The target was the bacterial protein YjbR.

Target sequence: MRVEQLRAYALSLPAATEEPHFQYSSFRVKGRIFATVTPDQKFAHIFVDDEQRDRAVALHPEVVEPLRWGRKVVGVRVALAKARVGFVQELVRSAWARKAPKSLSGSNRPAG

Starting minibinder sequence: GFLSEEEKEEREAFEFIEDFVREFRRIARAYREGRISREELRERLKQLFYNYLLVMRDDYGDYADLLVRIYRRLLREV

This is the structural model for those sequences.
């Protein structure tokens, strides 16, 4: 997957913005980061929950690894050159949904 | 099962802060031992702090101000 494809998809999500975060590019929804791109543009850090992380790592261990800060796993690290577009898009959507207000990520509004 | 959700959050927040302090001190030690420059020290400490602060605000919001105070204190000791 190319960084431009990642950027286009992330920014297509409701209320998503792109901001610098030190030397990273960050994608945010209502100020909360759901994904970043490393300065060399080779990796994405995607802040999915533990279930999505475990599944992604189990399915594609050569492409995805846990992103660890100290003892906490904060998401996944994805090698963009090796990753299929649909796989990365699903991770990004899951991270966005986790960080977004419920009004944006899935509405069960009654009809009428 | 023996801890309330509030007690579990507090424990996890303190563990994350402990990990921050440990990594802060590792970077500071590299500087004192001449392995990194003063510019690299400032860049690495600032990046460490803002990364941990983002997670604190998202997952442990009641403890984000504590992380800020600890960071400021540690900087005075460098």
């Amino acid at each position: 997957m190319r960084v431009e494809q990642l950027r286009a998809y992330a920014l297509s999500l409701p209320a998503a913005t792109e901001e610098p975060h030190f030397q990273y590019s960050s994608f945010r929804v209502k100020g909360r980061i759901f994904a970043t791109v490393t300065p060399d543009q080779k990796f994405a850090h995607i802040f999915v929950d533990d279930e999505q992380r475990d599944r992604a790592v189990a399915l594609h261990p050569e492409v995805v690894e846990p992103l660890r800060w100290g003892r906490k796993v904060v998401g996944v690290r994805v090698a963009l050159a090796k990753a299929r577009v649909g796989f990365v898009q699903e991770l990004v959507r899951s991270a966005w949904a986790r960080k977004a207000p419920k009004s944006l990520s899935g509405s069960n509004r009654p009809a009428g | 099962g023996f801890l309330s959700e509030e007690e579990k959050e507090e424990r996890e927040a303190f563990e994350f802060i402990e990990d921050f302090v440990r990594e802060f001190r590792r970077i500071a030690r590299a500087y004192r031992e001449g392995r990194i420059s003063r510019e690299e020290l400032r860049e690495r400490l600032k990046q460490l702090f803002y990364n941990y602060l983002l997670v604190m605000r998202d997952d442990y919001g009641d403890y984000a101000d504590l992380l800020v105070r600890i960071y400021r204190r540690l900087l005075r000791e460098v």

All structures and outcomes were computed, and none was measured in the laboratory.

The starting design served as the template for E18K/R22I/K46E. On the binder's first helix, E18 formed a salt bridge with target R71, and R22 lay near that same positive side chain; on the second, K46 rested against target F22. Introducing these mutations brought a decline in predicted binding, and they were discarded. K18 only grazed R71, I22 made no lasting contact, and E46 still lay against F22. Losing the salt bridge may have outweighed the new hydrogen bond and packing between binder Q47 and target Y24.

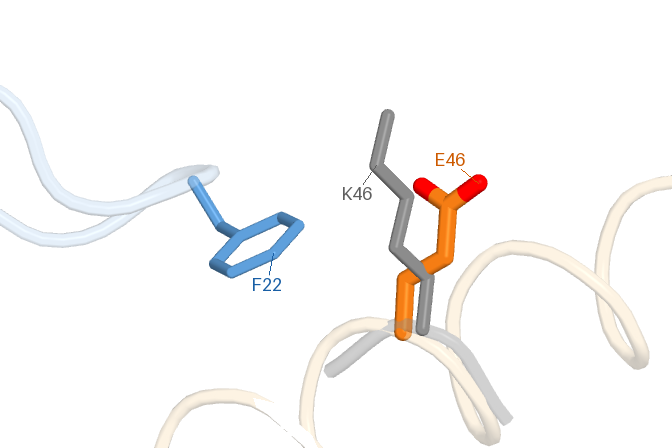
K46E beside target F22, with the old side chain in gray, the new one in orange and target residues in blue. These views use one predicted model apiece and draw its polar contacts as dashes; the description keeps to bonds found in a majority of the models.

F16H/E18R/D59E altered binder F16, which lay against target W69 and K72, along with E18 and D59, which paired with target R71 and K72, respectively. Much weaker binding was computed, and the template was retained. The variant could not be placed reliably on the target, so its contacts were unknown. An arginine at position 18 would be expected to repel R71, although that effect was not isolated.

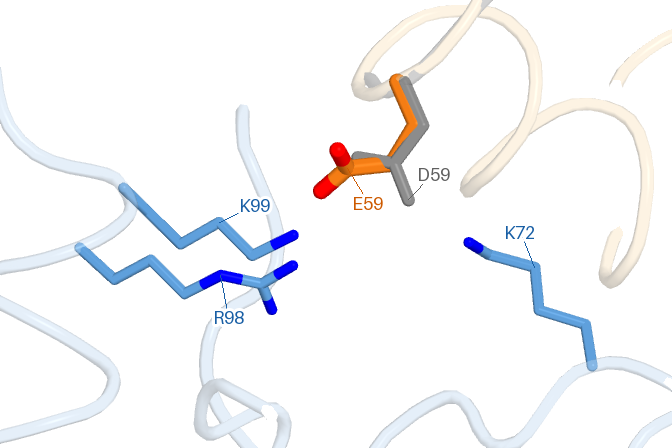
D59E near target K72, R98 and K99, with the variant superimposed on the template's pose.

In K8R/E15I/L54M, the original K8 had no stable target contact, E15 touched target R71 and made a backbone hydrogen bond to it, and L54 sat against target H21 and I33. In terms of predicted binding, this variant was greatly improved, and it became the template. R8 remained uninvolved, I15 leaned on R71 without the hydrogen bond, and binder F16 lost contact with target W69. M54 kept I33 and exchanged H21 for target F47 and W69. The longer, flexible methionine plausibly fitted this hydrophobic patch better, but its contribution could not be separated from those of the other mutations.

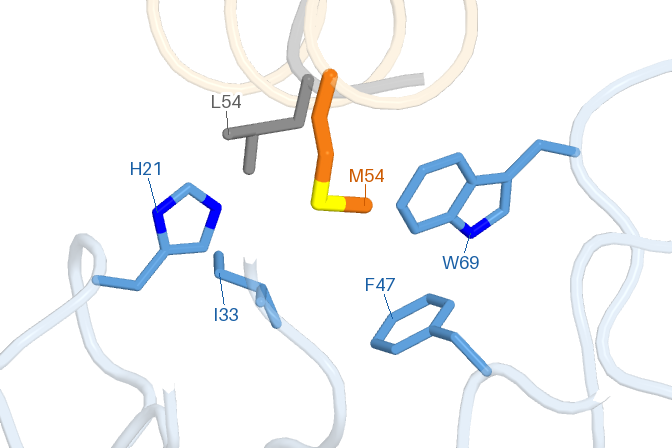
L54M among target H21, I33, F47 and W69.

R22L/D58E/Y60R replaced binder R22 near target R71, D58 in its salt bridges with target R32 and K99, and the loop residue Y60, which touched and hydrogen-bonded to target K72. With these mutations made, binding was predicted to be far poorer, and the template stood. No dependable bound arrangement emerged. Glutamate may have been too long for the aspartate's site, and R60 could have brought positive charge against K72.

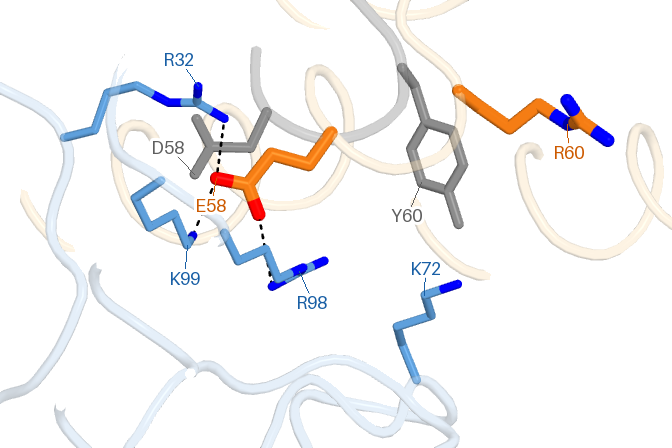
D58E and Y60R with target R32, K72, R98 and K99.

The next variant was D19Y/K46N/D59E. Binder D19 lay against target G70 and R71, engaging the backbone of R71 by a hydrogen bond and its side chain by a salt bridge. K46 touched target F22, while D59 now paired with target K72 and R98. When binding was examined, the prediction was a large loss relative to the template. The binder's position was uncertain, but a bulky, neutral tyrosine could not have reproduced the charge pairing of D19, which offered one explanation.

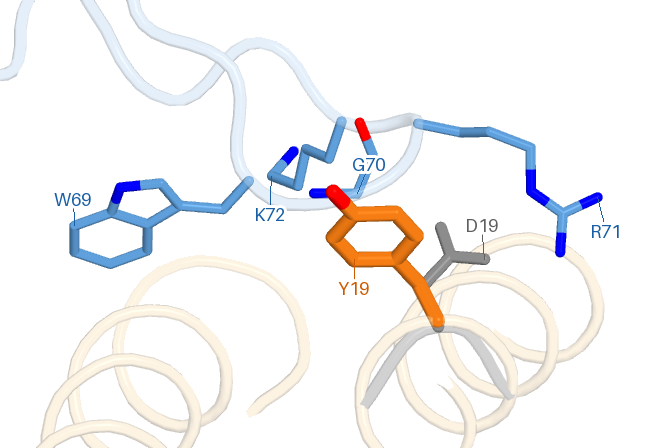
D19Y near target W69, G70, R71 and K72, overlaid on the template's pose.

K46M/M54F/D58W changed the second helix, where K46 met target F22, M54 met target I33, F47 and W69, and D58 paired with target R32 and K99. In a word, predicted binding was worse, and by a wide margin. M46 and F54 kept their predecessors' partners, and binder F16 regained target W69. W58 lay against R32 and K99 but could form no salt bridges. The missing charge was a likely cause, although the rigid ring at position 54 may also have fitted less well.

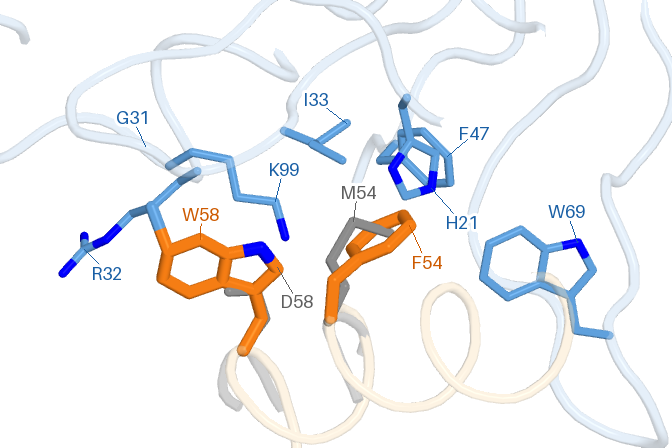
M54F and D58W with target residues including R32, I33, F47, W69 and K99.

In I15L/E43D/Y60M, the outgoing I15 contacted target R71, E43 only brushed target F22 and Q23, and Y60 was hydrogen-bonded to target K72. Introducing the set produced a decline in modelled binding, so it was not kept. L15 touched R71 and restored the backbone hydrogen bond, and D43 grazed F22. M60 stayed against K72 without the tyrosine's hydrogen bond, whose loss may have accounted for the result.

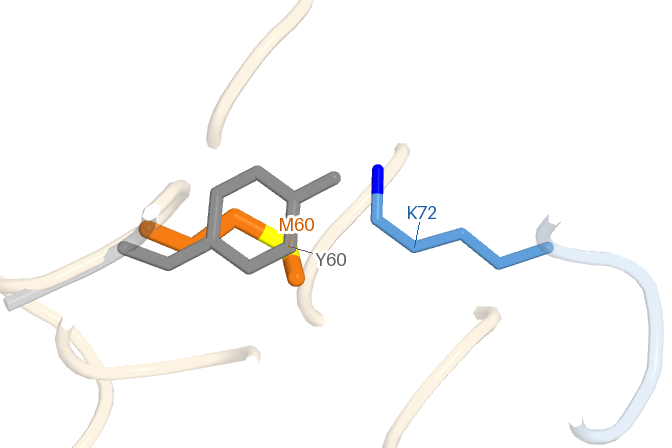
Y60M beside target K72.

D19Q/R22E/Y52T affected binder D19, which engaged target G70 and R71, R22 near R71, and Y52, which rested on target W69 and hydrogen-bonded to the G70 backbone. The computation gave much weaker binding than for the template, with no trustworthy placement. Glutamine lacked the charge of D19 and threonine the reach of Y52, and any attraction between E22 and R71 was apparently too little to compensate.

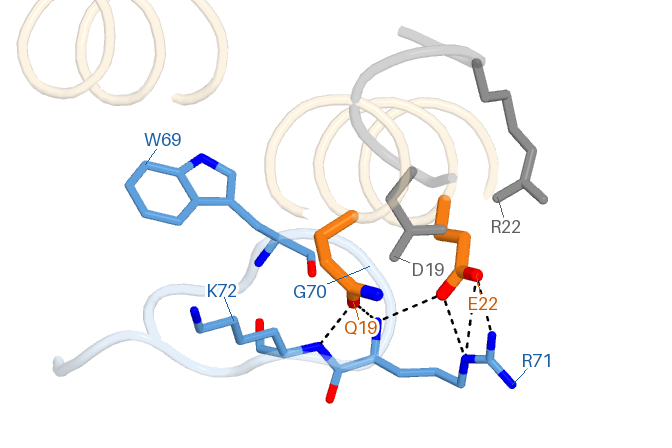
D19Q and R22E with target W69, G70, R71 and K72.

D19H/R22G/V55I again changed the binder's aspartate and arginine beside target R71, together with V55, which nestled among target W69, K72 and V74. As for binding, the variant was predicted to be severely impaired relative to the template. Its contacts could not be established. Removal of the D19 charge was again a candidate cause, but glycine could also have destabilized the helix, and isoleucine could have crowded the valine's site.

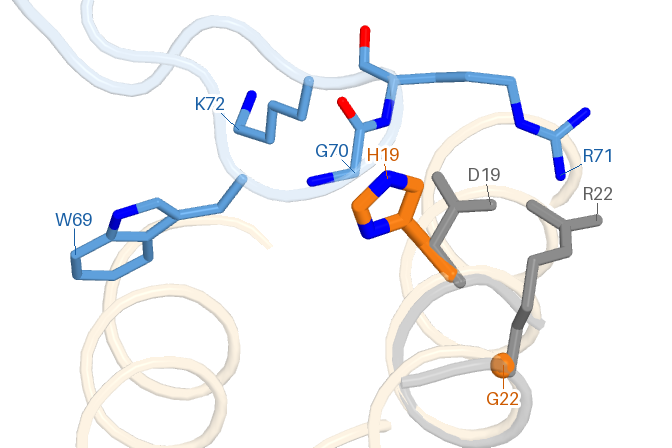
D19H and R22G near target W69, G70, R71 and K72, superimposed on the template's pose.

I15R/E18Q/D59L replaced binder I15 and E18, both in contact with target R71, and D59, the partner of target K72 and R98. Once these mutations were made, binding was expected to be far poorer than the template's. No reliable complex was obtained. Removing acidic side chains while adding an arginine probably made the binder a worse match for this positively charged surface.

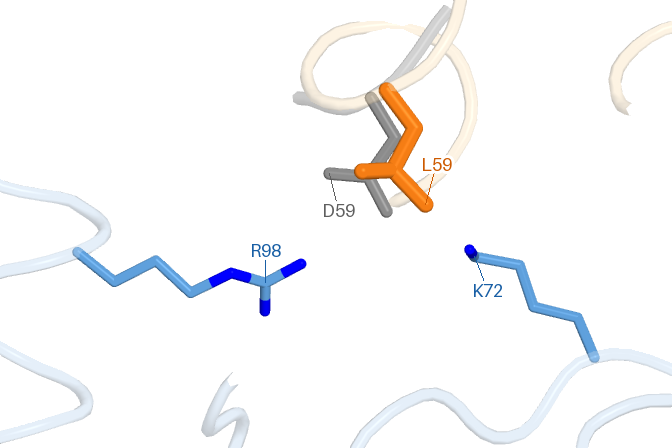
D59L near target K72 and R98, overlaid on the template's pose.

E18F/K46G/Y52R involved the binder's E18 salt bridge to target R71, the K46 contact with target F22, and the Y52 contacts with target W69 and G70. The predicted result for binding was a loss relative to the template. F18 and G46 scarcely reached their former partners, and R52 stayed on W69 without bonding to the G70 backbone. Binder D58 also ceased to pack against target K99, so the cost may have been spread over several sites.

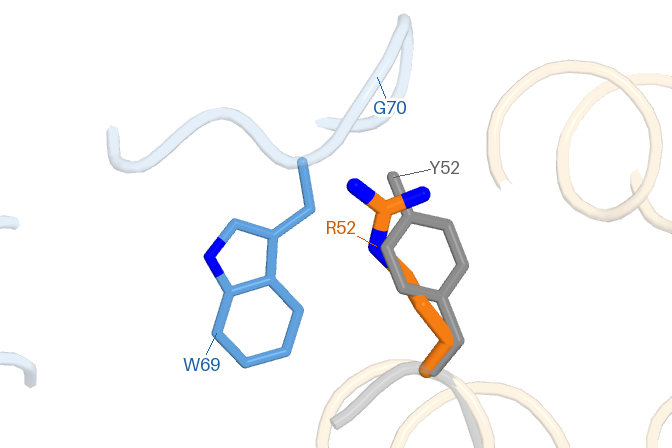
Y52R beside target W69 and G70.

In F16I/M54V/D58I, the original F16 touched target K72, M54 lay on target I33, F47 and W69, and D58 paired with target R32 and K99. Put briefly, the prediction was far worse than for the template. The binding geometry was unresolved, but valine was probably too short to span the hydrophobic patch, and isoleucine offered no charge at position 58.

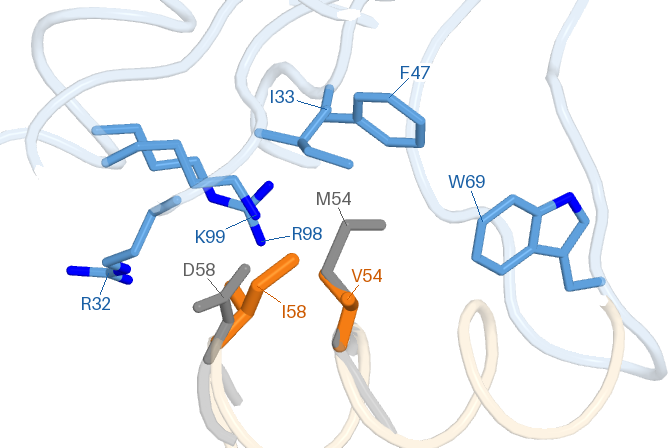
M54V and D58I near target R32, I33, F47, W69, R98 and K99, superimposed on the template's pose.

F16L/Q47R/D58Q changed binder F16 beside target K72, Q47 against target F22, and D58 at target R32 and K99. Introducing these mutations led to a steep decline in predicted binding, and the template was unchanged. The variant had no well-defined position on the target. Glutamine preserved polarity at position 58 but not charge, which may have mattered, although the other mutations could have contributed as well.

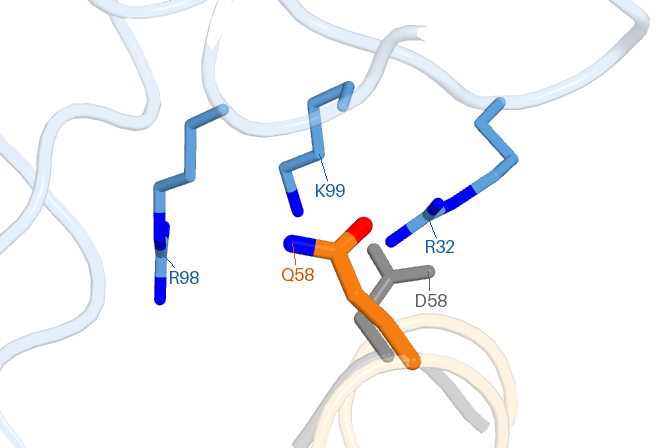
D58Q near target R32, R98 and K99, overlaid on the template's pose.

K46A/Q47F/D62K replaced binder K46 and Q47, both against target F22, and D62, which made no persistent target contact from the third helix. Tighter binding was computed, and this variant became the template. A46 still touched F22, and K62 stayed out of the interface. The binder's new F47 lay against target H21, F22 and Y24. This broader aromatic packing was the most plausible source of the gain, though Q47F was never tested alone.

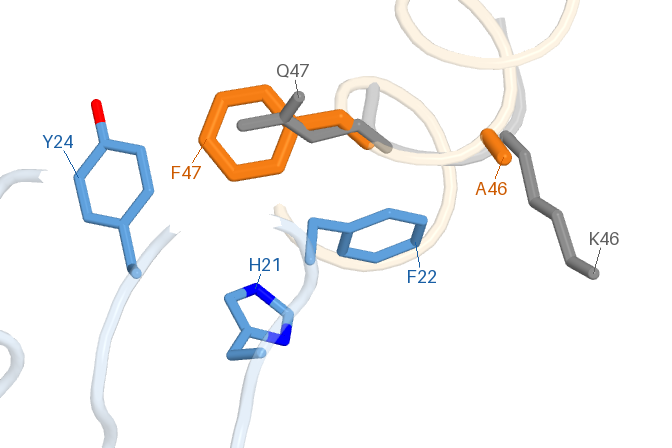
Q47F and K46A with target H21, F22 and Y24.

I15V/F47Y/N51H altered binder I15 on target R71, binder F47 on target H21, F22 and Y24, and N51, which hydrogen-bonded to H21 and touched target W69. In modelled binding, the variant was greatly impaired and was not carried forward. V15 kept R71, while Y47 touched and hydrogen-bonded to Y24 but left H21 and F22. H51 kept the asparagine's interactions and, like binder Y50, gained packing against H21. The narrower contact at position 47 may have contributed, but the contacts did not explain so large a loss.

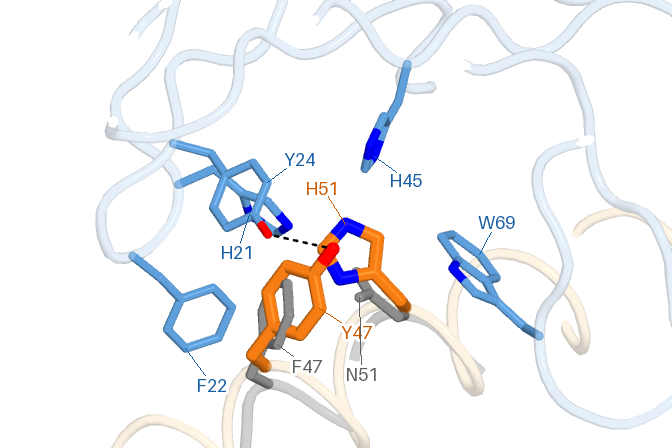
F47Y and N51H with target H21, F22, Y24, H45 and W69.

I15D/Y50L/Y60I replaced binder I15 against target R71, Y50 against target F22, and Y60, the hydrogen-bond partner of target K72. With these changes, binding was predicted to be far poorer than the template's, and no credible placement was found. Losing the aromatic ring at position 50 and the hydroxyl at position 60 may have outweighed any attraction between D15 and R71.

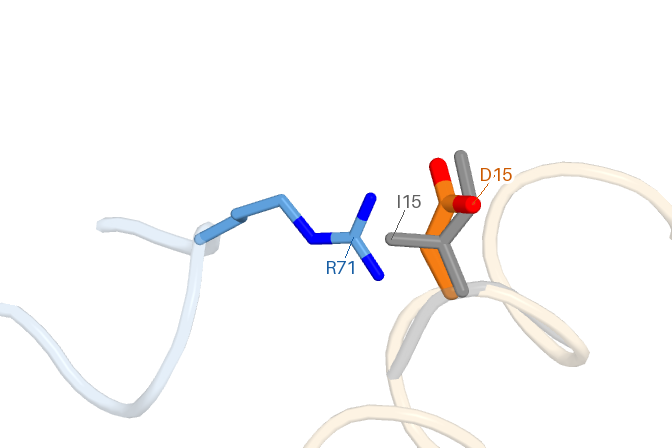
I15D near target R71, superimposed on the template's pose.

The best design overall combined K8R/E15I/L54M with K46A/Q47F/D62K and was predicted to bind far better than the starting design.

Final sequence: GFLSEEEREEREAFIFIEDFVREFRRIARAYREGRISREELRERLAFLFYNYLMVMRDDYGKYADLLVRIYRRLLREV

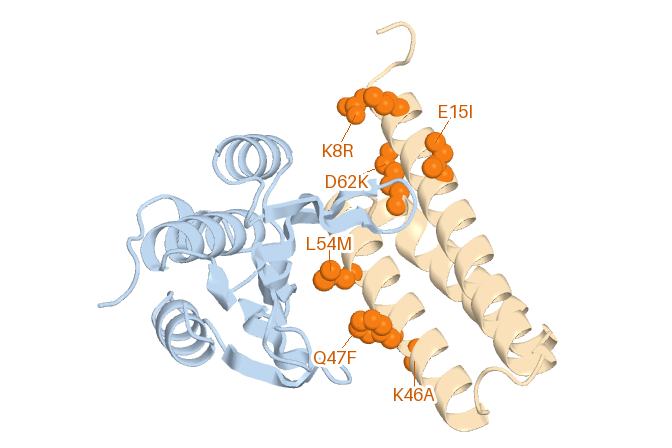
The final complex, with the target in pale blue, the binder in pale orange and the side chains that differ from the start as orange spheres.

Taken together, the predictions favored a binder with hydrophobic and aromatic contacts flanked by acids facing the target's basic residues. On the first helix, E18 and D19 paired with target R71, with nonpolar I15 and F16 against target R71 and K72. On the second, D58 paired with target R32 and K99, and D59 with target K72 and R98. The preferred packing residues were a flexible M54 on target I33, F47 and W69, a compact V55 beside it, and aromatic binder F47 and Y50 around target F22, where alanine sufficed at position 46. Binder N51, Y52 and Y60 supplied hydrogen bonds to target H21, the G70 backbone and K72, respectively.

The predictions disfavored variants that neutralized or reversed those acids, lengthened D58 or D59 to glutamate, replaced the interface tyrosines, or put valine or phenylalanine at position 54. Even the conservative-looking I15V/F47Y/N51H was poorly tolerated. Because every variant carried several mutations, these preferences remained inferences from combinations rather than effects of single residues.